Student: What surface does this antibody Fv cover on the late competence development protein ComFB from Thiorhodococcus?

Target, possibly a single domain: MPSNIGNYYERLVMECIREAIETDKAPDEAAYIEDLACVALNNLPPRYIRHSIDLASHLSDEEQDRMQRQVNEAVEKARMTIQRRSEDRDQNLD

Starting heavy and light chains: VH: QVQLVQSGAEVKKPGASVKVSCKASGYTFTEYYMTWVRQAPGQGLEWMGWIDPEDGETNYAQRLQGRVTMTTDTSTSTAYMELRSLRSDDTAVYYCARNRPAHEKNSNDRLGPWGQGTLVTVSS VL: DIQMTQSPSSLSASVGDRVTITCRASQSIDSRLNWYQQKPGKAPKLLISAAFLLHSGVPSRFSGSGSGTDFTLTISSLQPDDFATYYCQQGYNYPLTFGQGTKLEIK

This is the structural model for those sequences.
């Protein structure tokens, strides 16, 4: 992958995760944060851009709001998935 | 806006006590531990302990055990740190800082935001 | 107690330089390592938690990495506003402990 290309959702997901931690909705633990980001990104469509472009300045307010809602939903769904995995492991269910 | 505002500078003699206040705003005061950290002039940062504002549980640095008392008043969202039997090497800037959520298990203790600091000078 | 050792103790660099500060824990702290910036006469400011997570309002030129015992803070392109002392802190065990600090001077 060229170094000047990235998935714009990665930035939004990480900002959402940071906010979740700052508002006590997620623990500040690296392994948890990494798992949360992976699950969330796998539930979002790819949005690759060149890093030299400020995509936010080219999006309408409506597009920004829609992307933010998609990210919020993906992160919340990911939180629930990880919590369920943890509860199942603690109960030793199979 | 999360904000921590501390009481003003104090000058004390050896053997006296000091009580520093830290008024919190912009968040639910009882949901987060409050930590106290001090910094002697030209020195690094020293953790003093934390208090859980919800139930008053405390955890003090062992070298300060017996000399420090941390309390809160939830009706005013204010934390207090009292240090007794002051010595000249207690001269420092004392900071309050919001720590992790109190009910967050097995989580990283990290500090922010911080109060502006309170200089306590102990001199004979 | 977990001892935190920062390197270097001080350094000078020019605007635009890439700066790296290291922090070593005396035992594994997983990734429970936090970085703070402190300017003279001011309270510390949380920059990074969990080794890599940038906090609100922290410029993207700051980054953190590491796990276990060895951690780094990197400033990719030094700016005048970055003149400060930087501290690492382990959030793994009580007592919480800080590195001794790294004073960054801008040439």
């Amino acid at each position: 992958m060229p170094s000047n290309i990235g998935n714009y959702y990665e930035r939004l997901v990480m900002e959402c995760i940071r906010e979740a931690i700052e508002t006590d909705k997620a623990p500040d633990e690296a392994a948890y944060i990494e798992d949360l980001a992976c699950v969330a990104l796998n539930n979002l469509p790819p949005r690759y851009i060149r890093h030299s472009i400020d995509l936010a300045s080219h999006l309408s307010d409506e597009e920004q709001d829609r992307m933010q809602r998609q990210v919020n939903e993906a992160v919340e769904k990911a939180r629930m998935t990880i919590q369920r995995r943890s509860e199942d492991r603690d109960q030793n269910l199979d | 806006q999360v904000q921590l505002v501390q009481s003003g500078a104090e000058v004390k003699k050896p053997g006296a006590s000091v009580k520093v206040s830290c008024k919190a705003s912009g968040y639910t005061f009882t949901e987060y531990y409050m930590t106290w950290v001090r910094q002697a002039p030209g020195q690094g940062l020293e953790w003093m302990g934390w208090i859980d504002p919800e139930d008053g549980e405390t955890n003090y640095a062992q070298r300060l055990q017996g000399r420090v008392t941390m309390t809160t008043d939830t009706s005013t969202s204010t934390a207090y740190m009292e240090l007794r039997s002051l010595r000249s090497d207690d001269t420092a800037v004392y900071y309050c800082a919001r720590n992790r959520p109190a009910h967050e298990k097995n989580s990283n203790d990290r500090l922010g935001p911080w109060g502006q600091g309170t200089l306590v000078t102990v001199s004979s | 107690d977990i001892q935190m050792t920062q390197s270097p103790s001080s350094l000078s660099a020019s605007v635009g330089d890439r700066v790296t500060i290291t922090c070593r824990a005396s035992q594994s702290i997983d990734s429970r390592l936090n970085w703070y910036q402190q300017k003279p006469g001011k309270a510390p400011k949380l920059l990074i938690s969990a080794a890599f997570l940038l906090h609100s309002g922290v410029p993207s030129r700051f980054s953190g990495s590491g796990s276990g015992t060895d951690f780094t803070l990197t400033i990719s392109s030094l700016q005048p506003d970055d003149f400060a002392t930087y501290y690492c802190q382990q959030g793994y065990n009580y007592p919480l402990t800080f590195g001794q600090g790294t004073k960054l001077e801008i040439k």

Tutor: It covers a largely acidic loop, D24 to E29, and the helical stretches on either side. Every structure and outcome here is computed, with no binding measured. Numbering is sequential along each chain.

Student: The first trial is heavy-chain P101Q, in CDR-H3, where proline rests against target D24. What is the predicted effect on binding?

Tutor: It impairs it. No reliable pose emerges; proline's rigidity may help shape the loop.

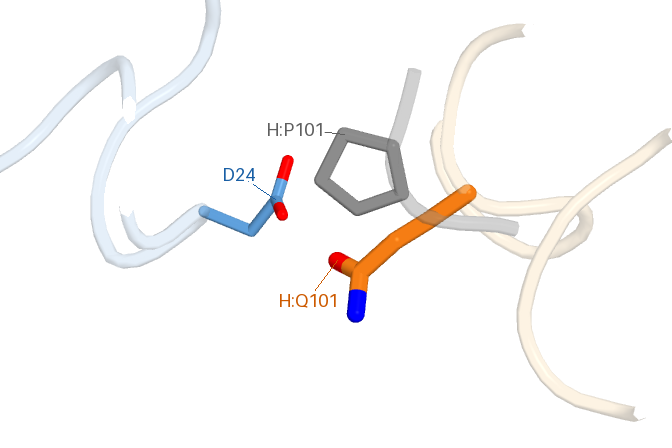
Heavy-chain P101Q by target D24, with old side chains gray, new ones orange and target residues blue. The close-ups each come from a single predicted structure, whose polar contacts are dashed; the description keeps to bonds found in a majority of the models.

Student: Heavy-chain S107 grazes target D28 and E29, while N108 hydrogen-bonds to both. With S107Y and N108R, is the target held more firmly?

Tutor: No, far less firmly, by prediction. The placement becomes uncertain. Either larger side chain might crowd the target loop.

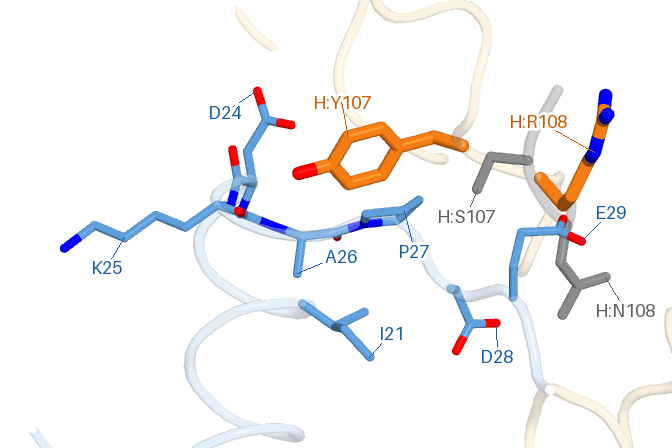
Heavy-chain S107Y and N108R, overlaid on the earlier pose, near target D24 to E29.

Student: Heavy-chain H103 hydrogen-bonds to target D24, and E104 lies near that acid, touching P27. True or false: H103K with E104Y strengthens binding.

Tutor: True, as modelled, making this the current lead. K103 hydrogen-bonds to D24's backbone; Y104 bonds to the backbone of D24 and A26 and packs against both and P27. Heavy-chain N108 loses contacts with D28. Less repulsion and broader packing probably help, though the substitutions share the credit.

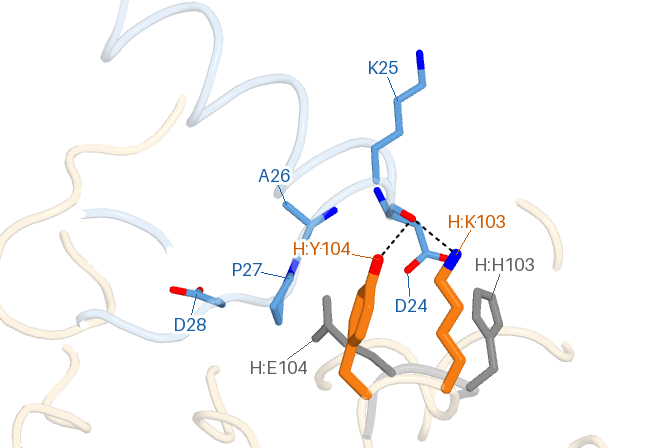
Heavy-chain H103K and E104Y beside target D24 to D28.

Student: Heavy-chain R98 has no steady target contact, and P101 touches D24. Do R98S and P101Y make a better or worse binder?

Tutor: A much worse one in the prediction, without a dependable pose. Proline may again be missed, but R98 could also support the loop.

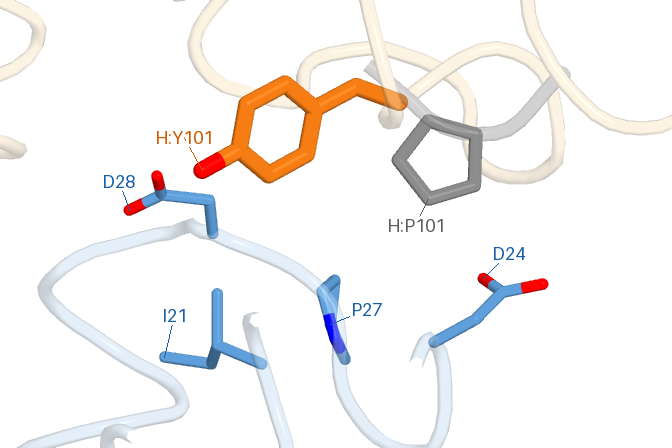
Heavy-chain P101Y, overlaid on the earlier pose, near target I21, D24, P27 and D28.

Student: Heavy-chain Y104 grips the target loop, which S107 only brushes. Would I regret ordering Y104D with S107N?

Tutor: Probably; predicted binding falls sharply and the pose is unresolved. Aspartate removes the ring and returns negative charge near D24, a plausible cause.

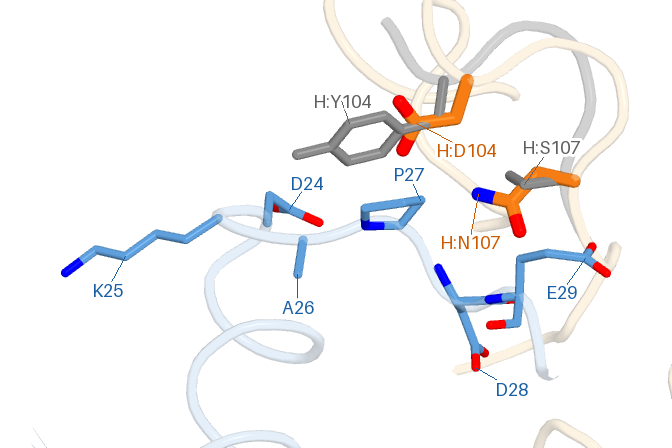
Heavy-chain Y104D and S107N by target D24 to E29.

Student: Now heavy-chain Y104D comes with light-chain F52M, whose CDR-L2 phenylalanine lies against target A30, I33 and E34. What is your estimate?

Tutor: It likely impairs binding greatly, again with no trustworthy pose. Suspicion falls on the shared Y104D, though neither trial isolates it.

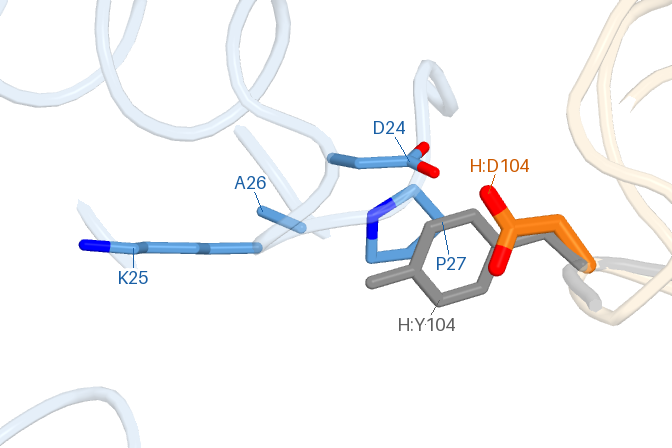
Heavy-chain Y104D near target D24 to P27.

Student: Light-chain R32, in CDR-L1, forms a salt bridge with target E29. Briefly, R32Y and binding?

Tutor: Predicted binding suffers badly, and the Fv has no convincing placement. Tyrosine cannot supply the positive charge that presumably anchors E29.

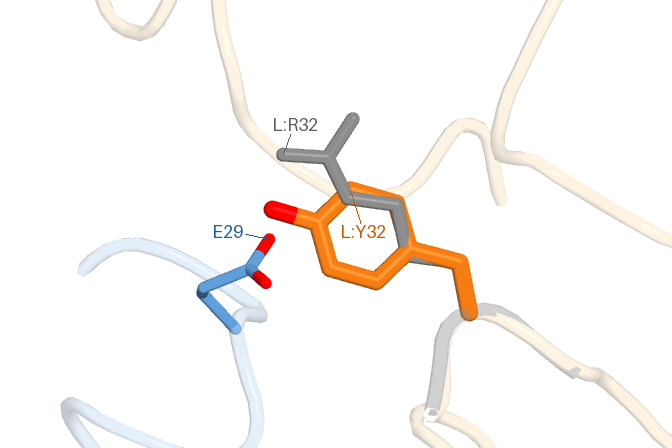
Light-chain R32Y, overlaid on the earlier pose, near target E29.

Student: Heavy-chain S107 skims the target loop, and light-chain H55 hydrogen-bonds to target E22. Do S107G and H55F hold more firmly than the current lead?

Tutor: No, less firmly in the model. G107 grazes E29, and F55 packs against E22 without bonding. Heavy-chain N108 regains its D28 bond, but Y104 stops packing on D24. E22 may prefer a polar partner.

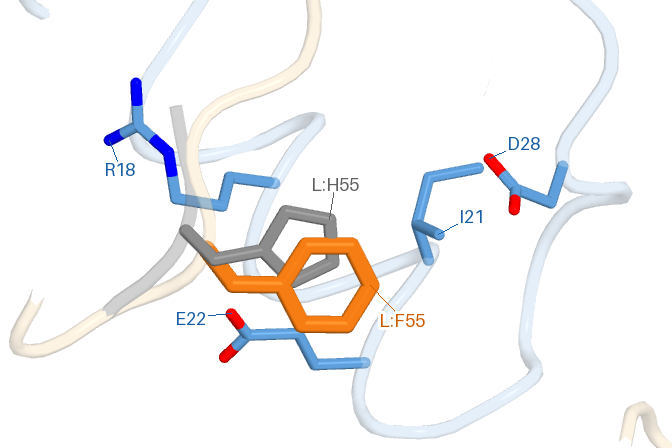
Light-chain H55F among target R18, I21, E22 and D28.

Student: Light-chain S31 and L54 lightly touch target A30 and R18, respectively. True or false: S31N with L54E strengthens binding.

Tutor: False; computed binding weakens. N31 packs against A30, but E54 forms no salt bridge with R18. Heavy-chain Y104 loses its packing against D24, which may contribute.

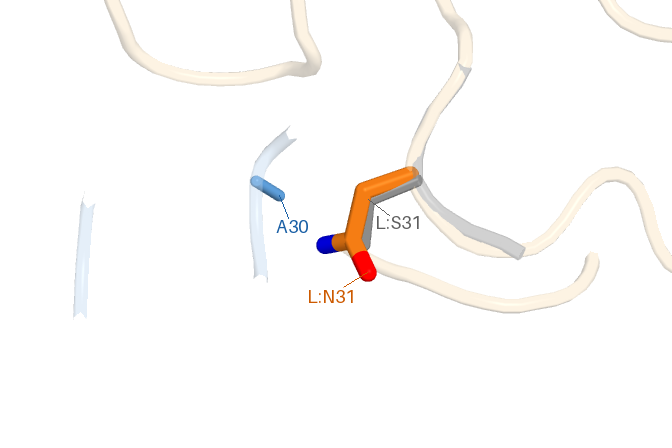
Light-chain S31N beside target A30.

Student: Heavy-chain Y32, in CDR-H1, leans on target D24, while A102 makes no steady contact. Do Y32R and A102K give a better or worse binder?

Tutor: A better one by prediction, and it becomes the current lead. R32 forms a salt bridge with D24, and Y104 adds a bond to K25's backbone. K102 finds no steady partner, although its charge may also suit this acidic surface.

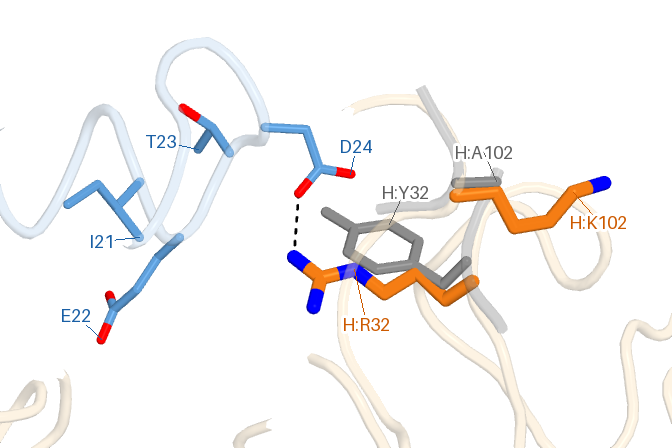
Heavy-chain Y32R and A102K near target I21 to D24.

Student: Heavy-chain S107 now packs against target E29. Would I regret ordering S107H?

Tutor: Not really; predicted binding is about the same. Histidine touches P27 and D28 and bonds to D28's backbone, while heavy-chain N108 loses its backbone bond to E29. These may cancel, and the current lead stays.

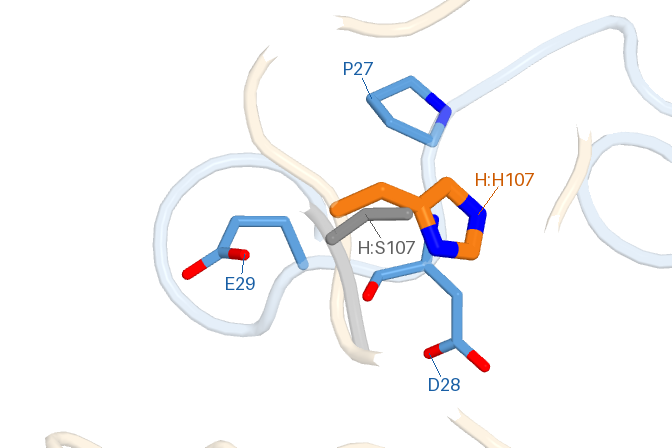
Heavy-chain S107H along target P27, D28 and E29.

Student: Light-chain R32I replaces the arginine paired with target E29. Does it improve, impair or maintain binding?

Tutor: It likely impairs it severely. Isoleucine makes no steady contact, and light-chain F52 slips off A30. Small gains elsewhere apparently cannot replace the salt bridge.

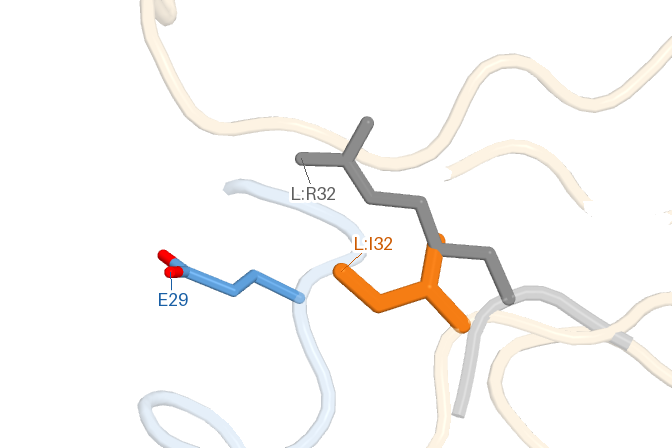
Light-chain R32I near target E29.

Student: Light-chain A50 touches target A30, and S56 hydrogen-bonds to R18 and E22. What do A50G and S56H do to binding?

Tutor: They are predicted to impair it greatly. Glycine gives up the A30 packing, histidine keeps only the backbone bond to E22, and light-chain F52 loses E34. CDR-L2 probably fits the helices less well.

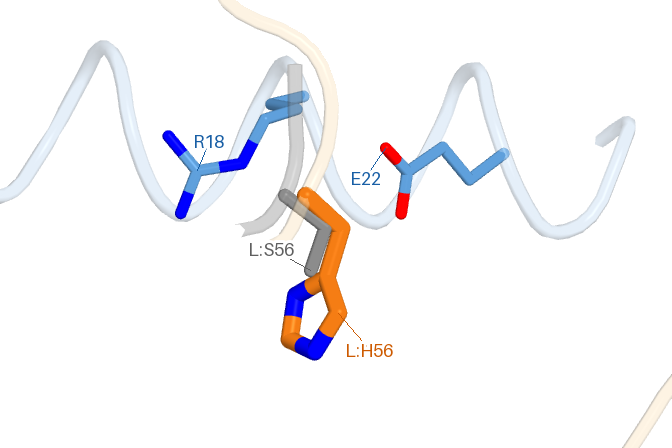
Light-chain S56H by target R18 and E22.

Student: Heavy-chain K103 bonds to target D24's backbone, and light-chain framework S49 to D28. Is the hold firmer with K103M and S49P?

Tutor: No, the modelled hold is far weaker. Both bonds vanish, leaving glancing contacts, and light-chain F52 loses E34. Neither new side chain can donate a hydrogen bond, which may explain it.

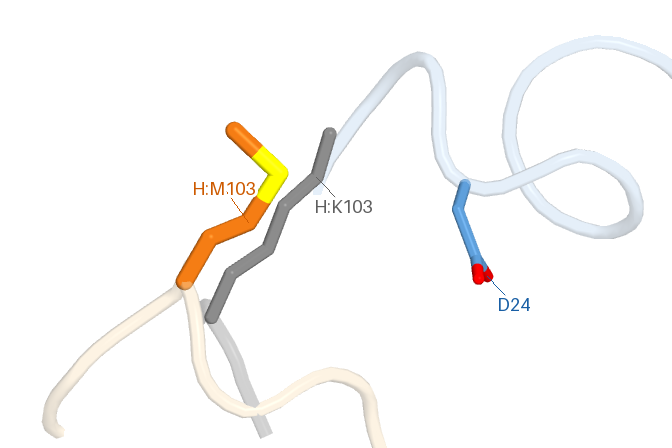
Heavy-chain K103M beside target D24.

Student: Heavy-chain S107 and light-chain R32 both meet target E29. True or false: substituting S107N and R32L strengthens binding.

Tutor: False; expected binding drops steeply, with no settled pose. Losing the salt bridge could suffice, though asparagine may contribute.

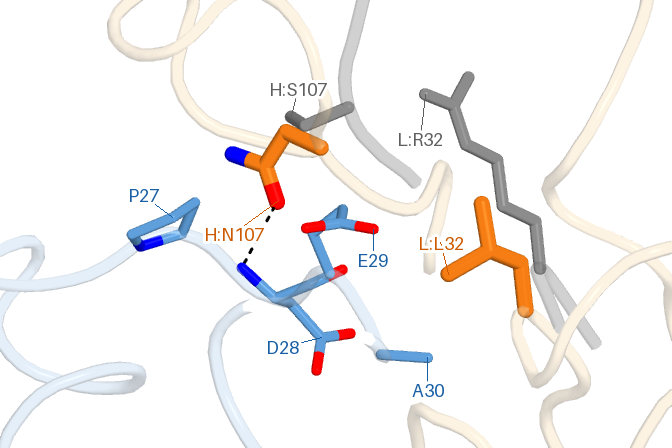
Heavy-chain S107N and light-chain R32L near target P27 to A30.

Student: Heavy-chain D109, in CDR-H3, has no steady target contact. Does D109I make a better or worse binder?

Tutor: A better one, as computed, so it is the current lead. Isoleucine makes no steady contact either, but heavy-chain R110 now packs against D28 and light-chain H55 against E22. The effect seems indirect, perhaps through loop shape or reduced negative charge.

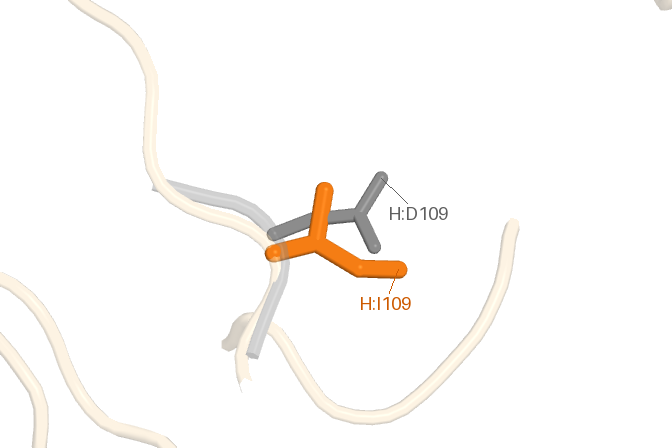
Heavy-chain D109I, with no target residue close enough to draw.

Student: Would I regret ordering light-chain R32F, which puts a ring where arginine pairs with target E29?

Tutor: Probably; predicted binding worsens. Phenylalanine has no steady contact, and heavy-chain Y104 and N108 lose bonds to K25 and E29. Again, the missing charge is the likely reason.

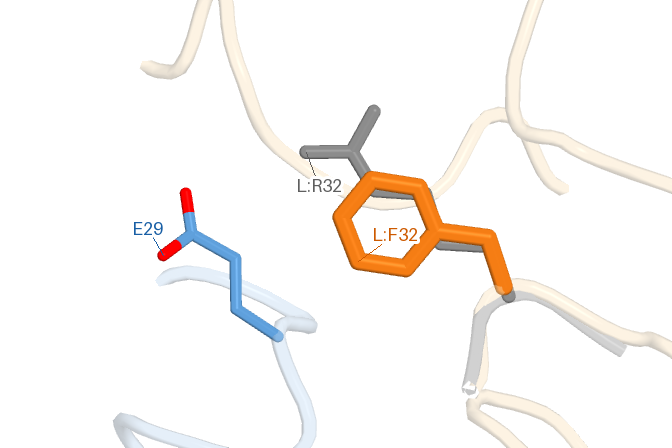
Light-chain R32F near target E29.

Student: Heavy-chain R110 packs against target D28 and forms a salt bridge with it. What is your estimate for R110F?

Tutor: It likely maintains binding, so the current lead stays. Phenylalanine keeps the packing; light-chain S56 gains a bond to R18, while H55 loses E22. This salt bridge appears dispensable.

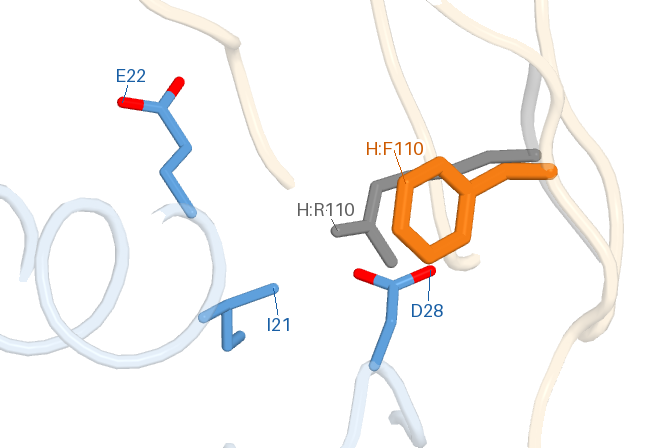
Heavy-chain R110F near target I21, E22 and D28.

Student: Which design is best overall?

Tutor: The one carrying heavy-chain Y32R, A102K, H103K, E104Y and D109I. Its predicted binding is far better than the start's, with moderate confidence in the interface.

Final sequences: VH: QVQLVQSGAEVKKPGASVKVSCKASGYTFTERYMTWVRQAPGQGLEWMGWIDPEDGETNYAQRLQGRVTMTTDTSTSTAYMELRSLRSDDTAVYYCARNRPKKYKNSNIRLGPWGQGTLVTVSS VL: DIQMTQSPSSLSASVGDRVTITCRASQSIDSRLNWYQQKPGKAPKLLISAAFLLHSGVPSRFSGSGSGTDFTLTISSLQPDDFATYYCQQGYNYPLTFGQGTKLEIK

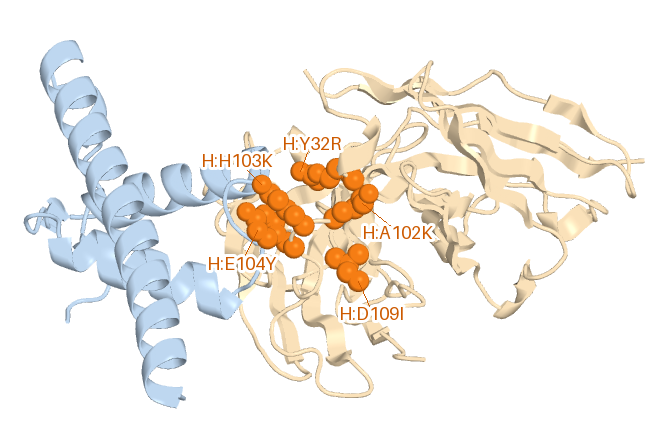
The final complex, target pale blue and binder pale orange, with changed side chains as orange spheres.

Student: What does this target want from a binder?

Tutor: The predictions favor positive partners for its acidic loop: light-chain R32 for E29, the best-supported requirement, and heavy-chain R32 for D24. They favor heavy-chain P101, a hydrogen-bond donor at 103 and tyrosine at 104 against the loop's backbone, and isoleucine over aspartate at 109. Heavy-chain 107 tolerates histidine, and 110 phenylalanine.

On evidence from paired substitutions, they also favor keeping heavy-chain N108 and light-chain S49 by D28, light-chain A50 and F52 against the helix at A30, and polar H55 and S56 by E22. Avoid uncharged replacements at light-chain 32, acids at heavy-chain 104, and trading away hydrogen bonds to the loop.